# Mutating a nanobody against a Bulleidia extructa tetraphosphatase

The target is bis(5'-nucleosyl)-tetraphosphatase [asymmetrical] from Bulleidia extructa.

Target sequence: MKKEISCGAIVYRDDLKQRRFLVIHQVQGHWTFPKGHMEQGQDEFMTAKREVFEETNVKIQLLPGFRRGHHYLVMPSVWKKVIFFVAKALNGDLKPQLEEVCEVYWLTQEEVENILTYPSDSTIFQEAIDFFALDFNN

Starting nanobody, numbered sequentially rather than by an antibody scheme: QVQLVESGGGLVRTGGSLRLSCAASGSTFGIISMKWYRQAPGLQREWIATISSEGSINYASSVEGRFTGSRENEETVYLYLNNLEPEDTAVYYCEVLIAVPLRSYWGQGTQVTVSS

Structure prediction before any mutation:
Amino acid sequence: MKKEISCGAIVYRDDLKQRRFLVIHQVQGHWTFPKGHMEQGQDEFMTAKREVFEETNVKIQLLPGFRRGHHYLVMPSVWKKVIFFVAKALNGDLKPQLEEVCEVYWLTQEEVENILTYPSDSTIFQEAIDFFALDFNN
Amino acid sequence: QVQLVESGGGLVRTGGSLRLSCAASGSTFGIISMKWYRQAPGLQREWIATISSEGSINYASSVEGRFTGSRENEETVYLYLNNLEPEDTAVYYCEVLIAVPLRSYWGQGTQVTVSS
């Protein structure tokens, strides 16, 4: 059985009391968070940072305490595991890596909840929102 | 409902310049991007530029360096077409993308014709 691991991040930016999240529109037509394959022996954190930057031109600072994932069959006998962290955007203008990503956007929570293609990404996104709520309340 | 009006097209000589405008009206809340496309006779519609609501601007490689997008405000964008060539002859369209619900709106287009 073959397993593929991808790492990415739910990236946020705060602009004058409005939080927005980094969302990509992949060339395959899916709306999701930036992520990519982890190479053998690579750190999950470094993979997430590298893939976010490569796909969107955004540099990030990962936050501790959030690691969520899901598995799915990509084709018979091939499993894919996707792991998401949460991260704060540091800087950088948006620039999609056009080989894989058509478009990149900063979207509000409501926009993300409406646009995500996969229910599993929506579930992880809600967990990230809950994580932020606990963090602020502490 | 969003209505889009493109303007600024016309006939221009090779090497010339034009400024295209796209103005959105109606229920324009929630626009996440305004995009430019073009379609020459007999060809598929070609993406040219995306201007996001946060100000990011990205271009197709075929026009990068010659075309420049800009945003006047949340409902109005421009496309400056410089160093025009006959191959740039097309109808230029504007598209608005709204995320809630996910929906796009298109204008009727403005004709650009570049003569030798």

All structures and binding effects here are computed predictions, not measurements.

## 1. I32L and L102A

Does binding get better or worse when the nanobody carries I32L and L102A?

Result: Much worse, the prediction says.

In the starting design, our first baseline, I32 in CDR1 rests against the target's strand residues Y105 and L107, while L102 in CDR3 meets I115 on a target helix. The mutant has no reliable docked position, so its new contacts are unknown. Leucine branches differently from isoleucine and alanine has little reach, so either mutation could loosen this hydrophobic fit. Neither is kept.

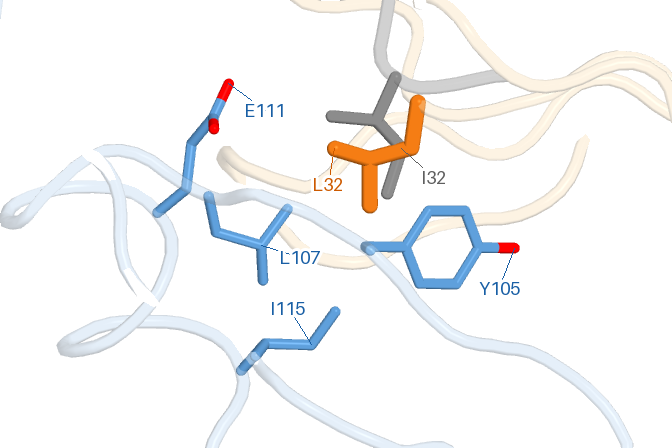
I32L near target Y105, L107, E111 and I115, with the old side chain gray, the new one orange and target residues blue. Throughout, dashed lines are the polar contacts of just the one model drawn; some don't hold up in repeat predictions, and the text doesn't count them.

## 2. S33R and S52W

Would dropping the S33R/S52W mutant from the panel mean missing a better binder?

Result: No, predicted binding declines sharply.

The binder's S33 in CDR1 hydrogen-bonds to target Y105 and lies against it, and S52 in CDR2 touches the same tyrosine. Serine suits such close quarters because it offers a hydroxyl with little bulk. Arginine and tryptophan may simply need too much room, and no convincing complex emerges. The baseline stays.

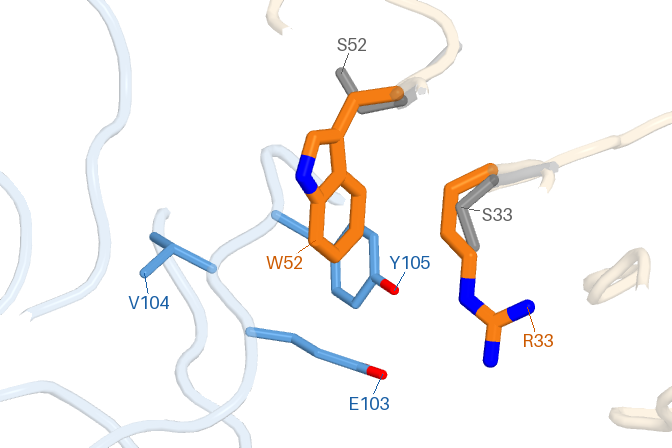
S33R and S52W overlaid on the earlier pose, beside target E103, V104 and Y105.

## 3. S33Q, V100P and P101D

What happens to affinity when S33Q, V100P and P101D are introduced?

Result: Predicted affinity falls steeply.

Glutamine can hydrogen-bond, but it is much longer than the serine facing target Y105. In CDR3, V100 leans on the target helix at E110 and E111, and P101 grazes N114. Shifting the proline could reshape the loop, and aspartate brings negative charge toward an acidic surface. The mutant cannot be placed with confidence, and all three mutations are discarded.

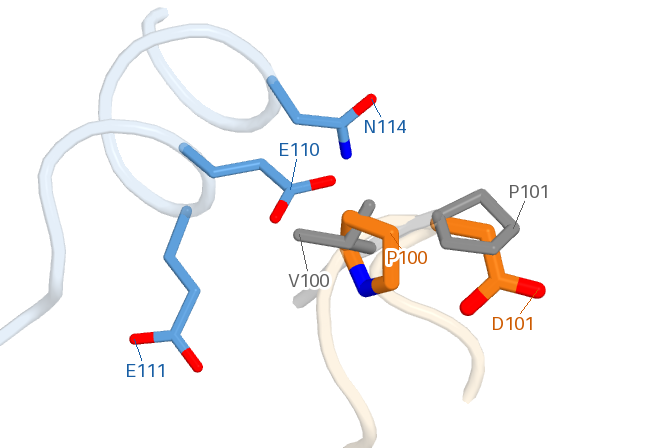
V100P and P101D overlaid on the earlier pose, near target E110, E111 and N114.

## 4. K35H, E54M and N58R

How should K35H, E54M and N58R together compare with the baseline?

Result: Binding is expected to be impaired.

The binder's K35, in CDR1, forms a salt bridge with target E103. In CDR2, E54 only brushes target W106, and N58 sits against the target's loop residue P96. Histidine is shorter than lysine and mostly neutral, so a lost salt bridge is a plausible cause. Without a trustworthy pose, though, the CDR2 mutations remain suspects too. The baseline is unchanged.

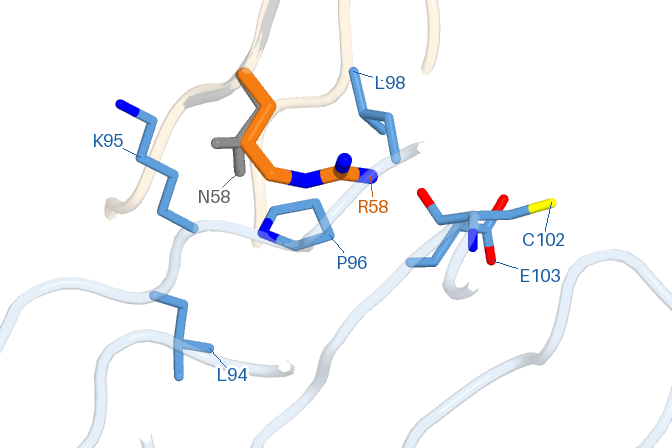
N58R overlaid on the earlier pose, among target L94, K95, P96, L98, C102 and E103.

## 5. S33L and L97I

With S33L and L97I, does the nanobody hold the target more tightly or more loosely?

Result: Far more loosely, according to the prediction.

Leucine at binder position 33 has no hydroxyl to offer target Y105. L97, in CDR3, nestles against the target's aromatic W31 and Y105, a natural home for a hydrophobic side chain. Isoleucine keeps that character but branches closer to the backbone, which may spoil the fit. No dependable pose is found, and neither mutation goes forward.

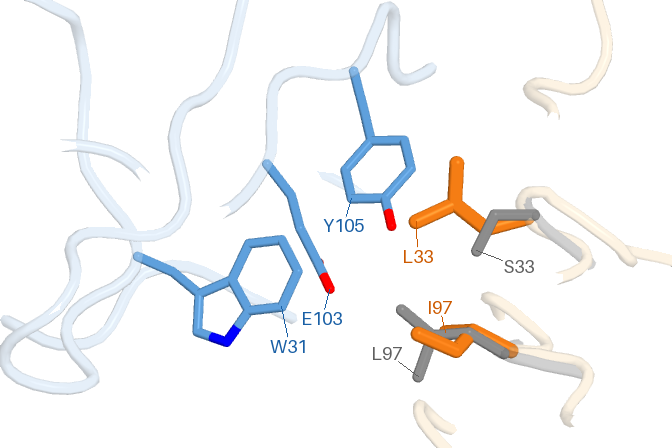
S33L and L97I overlaid on the earlier pose, with target W31, E103 and Y105.

## 6. T50V and P101Y

If T50V with P101Y were left off the panel, would we overlook a better binder?

Result: No, binding is expected to drop heavily.

Both binder residues make only glancing contact, T50 in CDR2 with target Y105 and P101 with target N114. Such light touches don't explain the large loss, and the mutant gives no clear pose to inspect. Perhaps the proline holds CDR3 in shape, or the threonine hydroxyl matters within the nanobody. Both original residues stay.

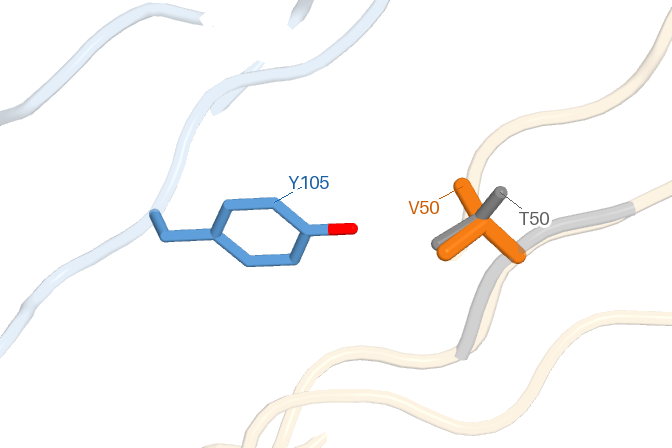
T50V overlaid on the earlier pose, next to target Y105.

## 7. V100F, L102I and S104Y

What do V100F, L102I and S104Y in CDR3 do to affinity?

Result: Predicted affinity rises.

The binder's F100 keeps valine's contacts with target E110 and E111 and also reaches N114, its ring offering a broader surface to the helix. I102 meets target I115, as leucine did. S104 had no lasting contact, whereas the longer Y104 hydrogen-bonds to target E103.

Elsewhere, the binder's N58 gives up its packing against target P96, and A99 loses its contact with target E111. The added reach probably outweighs these losses, although no single mutation can be credited. All three enter the new baseline.

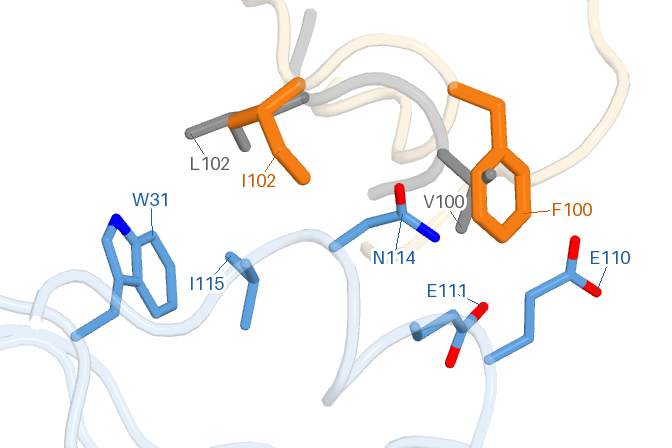
V100F and L102I with target W31, E110, E111, N114 and I115.

## 8. S33Y, F100I and Y104V

What is the expected outcome of S33Y, F100I and Y104V relative to the baseline?

Result: Binding is predicted to be severely impaired.

Tyrosine at binder position 33 retains a hydroxyl but carries it far from where serine bonds to target Y105. Isoleucine offers the target helix less surface than F100, and valine cannot make Y104's hydrogen bond to target E103. Any of these could explain the uncertain docking, and none is adopted.

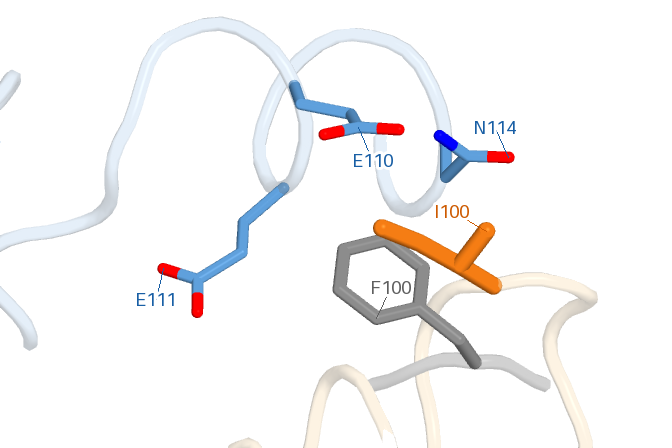
F100I beside target E110, E111 and N114.

## 9. K35R, S53E and F100Q

Is binding better or worse with K35R, S53E and F100Q?

Result: Much worse, as modelled.

Arginine preserves the positive charge that pairs the binder's K35 with target E103, but has a bulkier tip. S53 in CDR2 has no regular target partner, and glutamate adds a charge there. Glutamine replaces F100's ring against the helix with a flexible polar chain. The complex is no longer well defined, so we cannot tell whether arginine alone would serve. The baseline stands.

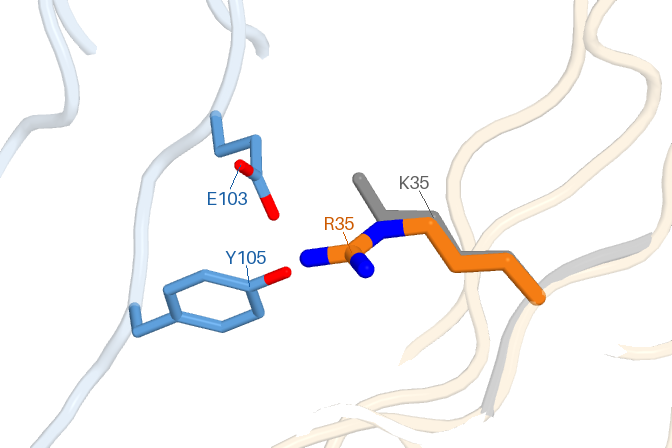
K35R overlaid on the earlier pose, near target E103 and Y105.

## 10. N58V, L97K and F100Y

Would setting aside the mutant with N58V, L97K and F100Y cost us a better binder?

Result: No, its predicted binding is far weaker.

The binder's N58 now just skims target L94, and F100Y adds only a hydroxyl to the ring on the helix. L97K is chemically the harshest, putting a charge where leucine lies against target W31 and Y105. The cost of burying that charge is a reasonable guess at the cause, but no firm pose supports it. None of the mutations is retained.

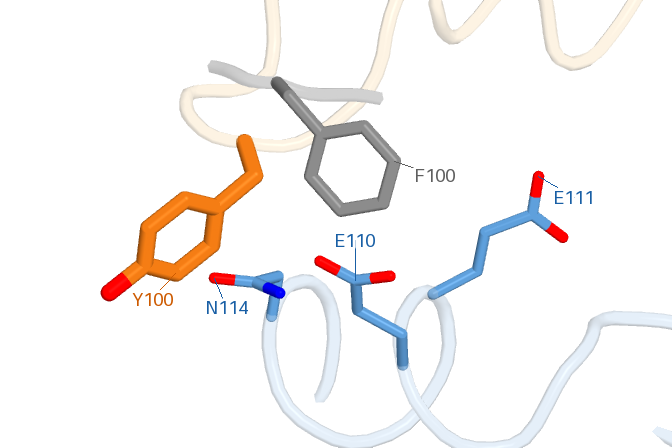
F100Y overlaid on the earlier pose, with target E110, E111 and N114.

## 11. G30Y, S33Y and K35H

How does affinity respond to G30Y, S33Y and K35H in CDR1?

Result: Computed affinity falls a long way.

The binder's G30 makes no consistent target contact, though glycine may allow a backbone turn that tyrosine resists. S33Y could crowd target Y105, while K35H probably gives up the salt bridge to target E103. The mutant finds no credible position on the target, so CDR1 stays as it was.

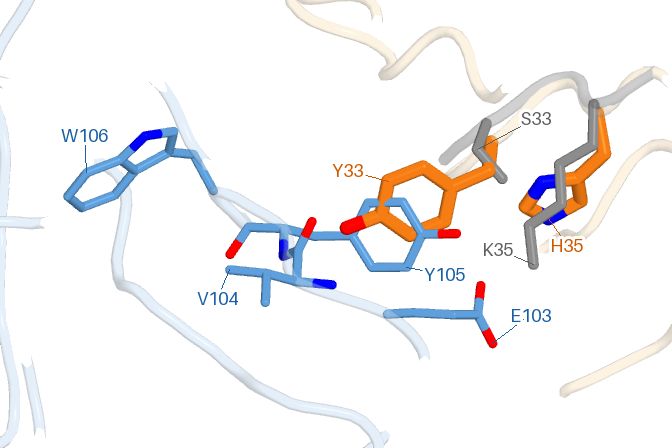
S33Y and K35H overlaid on the earlier pose, alongside target E103, V104, Y105 and W106.

## 12. S33W and F100N

Where should S33W with F100N stand against the baseline?

Result: Binding is expected to be much poorer.

These binder mutations put the largest side chain where a small serine meets target Y105, and a short polar one where phenylalanine covers target E110, E111 and N114. Crowding at one site and lost packing at the other would fit the unresolved pose. We keep the baseline.

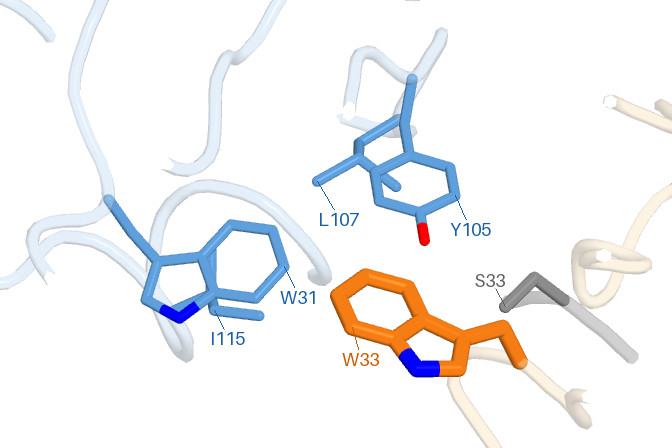
S33W with target W31, Y105, L107 and I115.

## 13. E95D and R103K

Do the nanobody mutations E95D and R103K help or hurt binding?

Result: They are predicted to help a great deal.

Neither CDR3 position holds a steady contact with the target, before or after. Each mutation keeps its charge on a smaller side chain. Nearby, the binder's Y104 now packs against target E103 as well as hydrogen-bonding to it.

That modest change hardly explains so large a gain. The pair may act indirectly, letting CDR3 settle into a more suitable shape. Both mutations join the baseline.

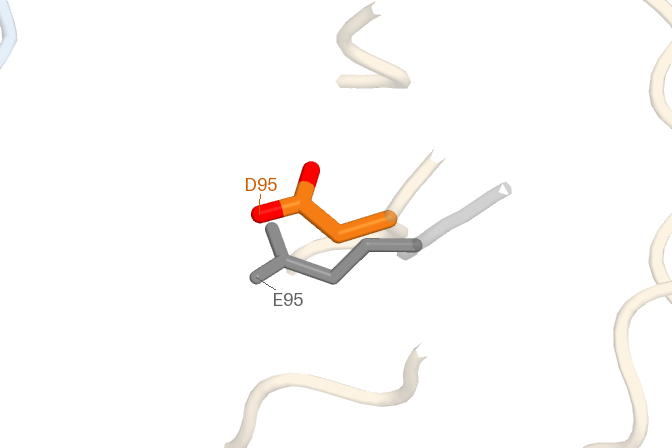
E95D on the nanobody, with no target residue close enough to be drawn.

## 14. S33W, F100T and Y104N

Would we miss a better binder by skipping S33W, F100T and Y104N?

Result: No, modelled binding deteriorates badly.

In this baseline, the binder's Y104 lies against target H25 and E103 and hydrogen-bonds to both. Asparagine is polar but probably too short to do the same. Threonine removes the ring facing the target helix, and tryptophan again replaces the serine at target Y105. Docking is unreliable, and the mutations are left behind.

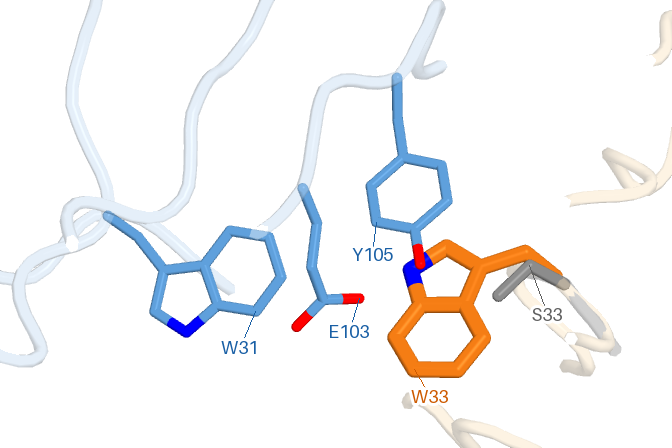
S33W overlaid on the earlier pose, near target W31, E103 and Y105.

## 15. E54Y and S56R

What becomes of affinity with E54Y and S56R in CDR2?

Result: Predicted affinity drops sharply.

The binder's E54, once a marginal contact, forms a salt bridge with target R13 in this baseline and rests against R20 and W106. S56 only lightly touches that tryptophan. The mutations remove a negative charge and add a positive one near the target's arginines, which plausibly explains why no secure pose appears. Neither is kept.

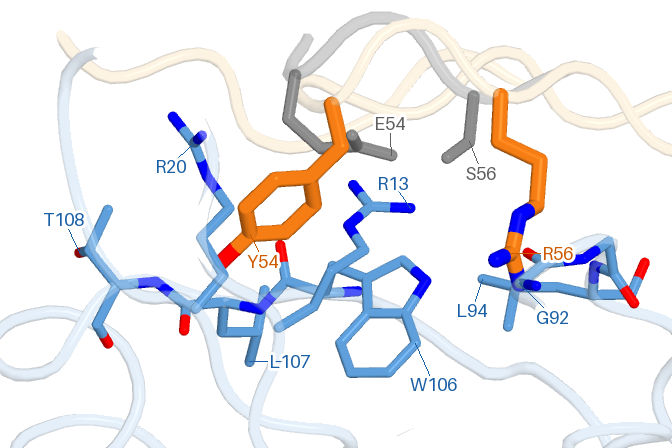
E54Y and S56R overlaid on the earlier pose, among target R13, R20, G92, D93, L94, W106, L107 and T108.

## What the predictions favor

The best design is mutant 13, carrying E95D, V100F, L102I, R103K and S104Y. It is predicted to bind far better than the starting nanobody, with moderate confidence in the modelled interface.

Final sequence: QVQLVESGGGLVRTGGSLRLSCAASGSTFGIISMKWYRQAPGLQREWIATISSEGSINYASSVEGRFTGSRENEETVYLYLNNLEPEDTAVYYCDVLIAFPIKYYWGQGTQVTVSS

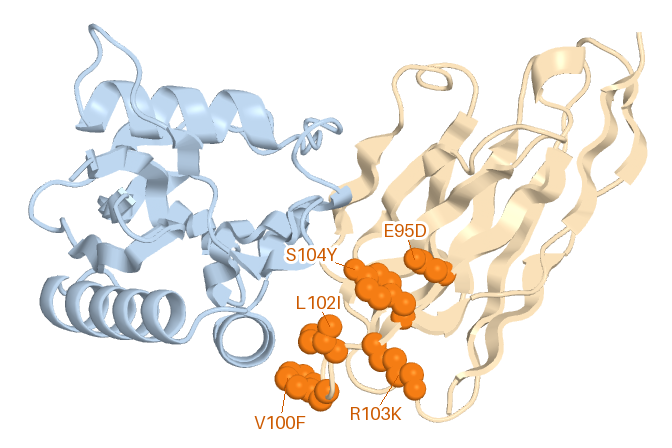
The final complex, with the target pale blue, the binder pale orange and side chains that differ from the start as orange spheres.

Around target Y105, the predictions favor a small hydroxyl-bearing residue flanked by hydrophobic ones. The binder's S33 supplies the hydrogen bond, I32 also reaches target L107, and L97 also reaches target W31.

On the target helix, they favor phenylalanine at binder position 100 against E110, E111 and N114, and an aliphatic side chain at 102 against I115. The backbone of the binder's A99 hydrogen-bonds to target N114, while framework W47 covers the target's loop residues P96 and L98.

The favored polar contacts pair the binder's K35 with target E103, its E54 with target R13, and its Y104 with target H25 and E103. Away from the interface, the smaller charged pair D95 and K103 is preferred in CDR3.

The predictions argue against enlarging S33, burying a charge at binder position 97, replacing F100 or P101, shortening Y104, or removing either salt bridge. Every mutant combines several mutations, so these preferences for individual positions remain inferences.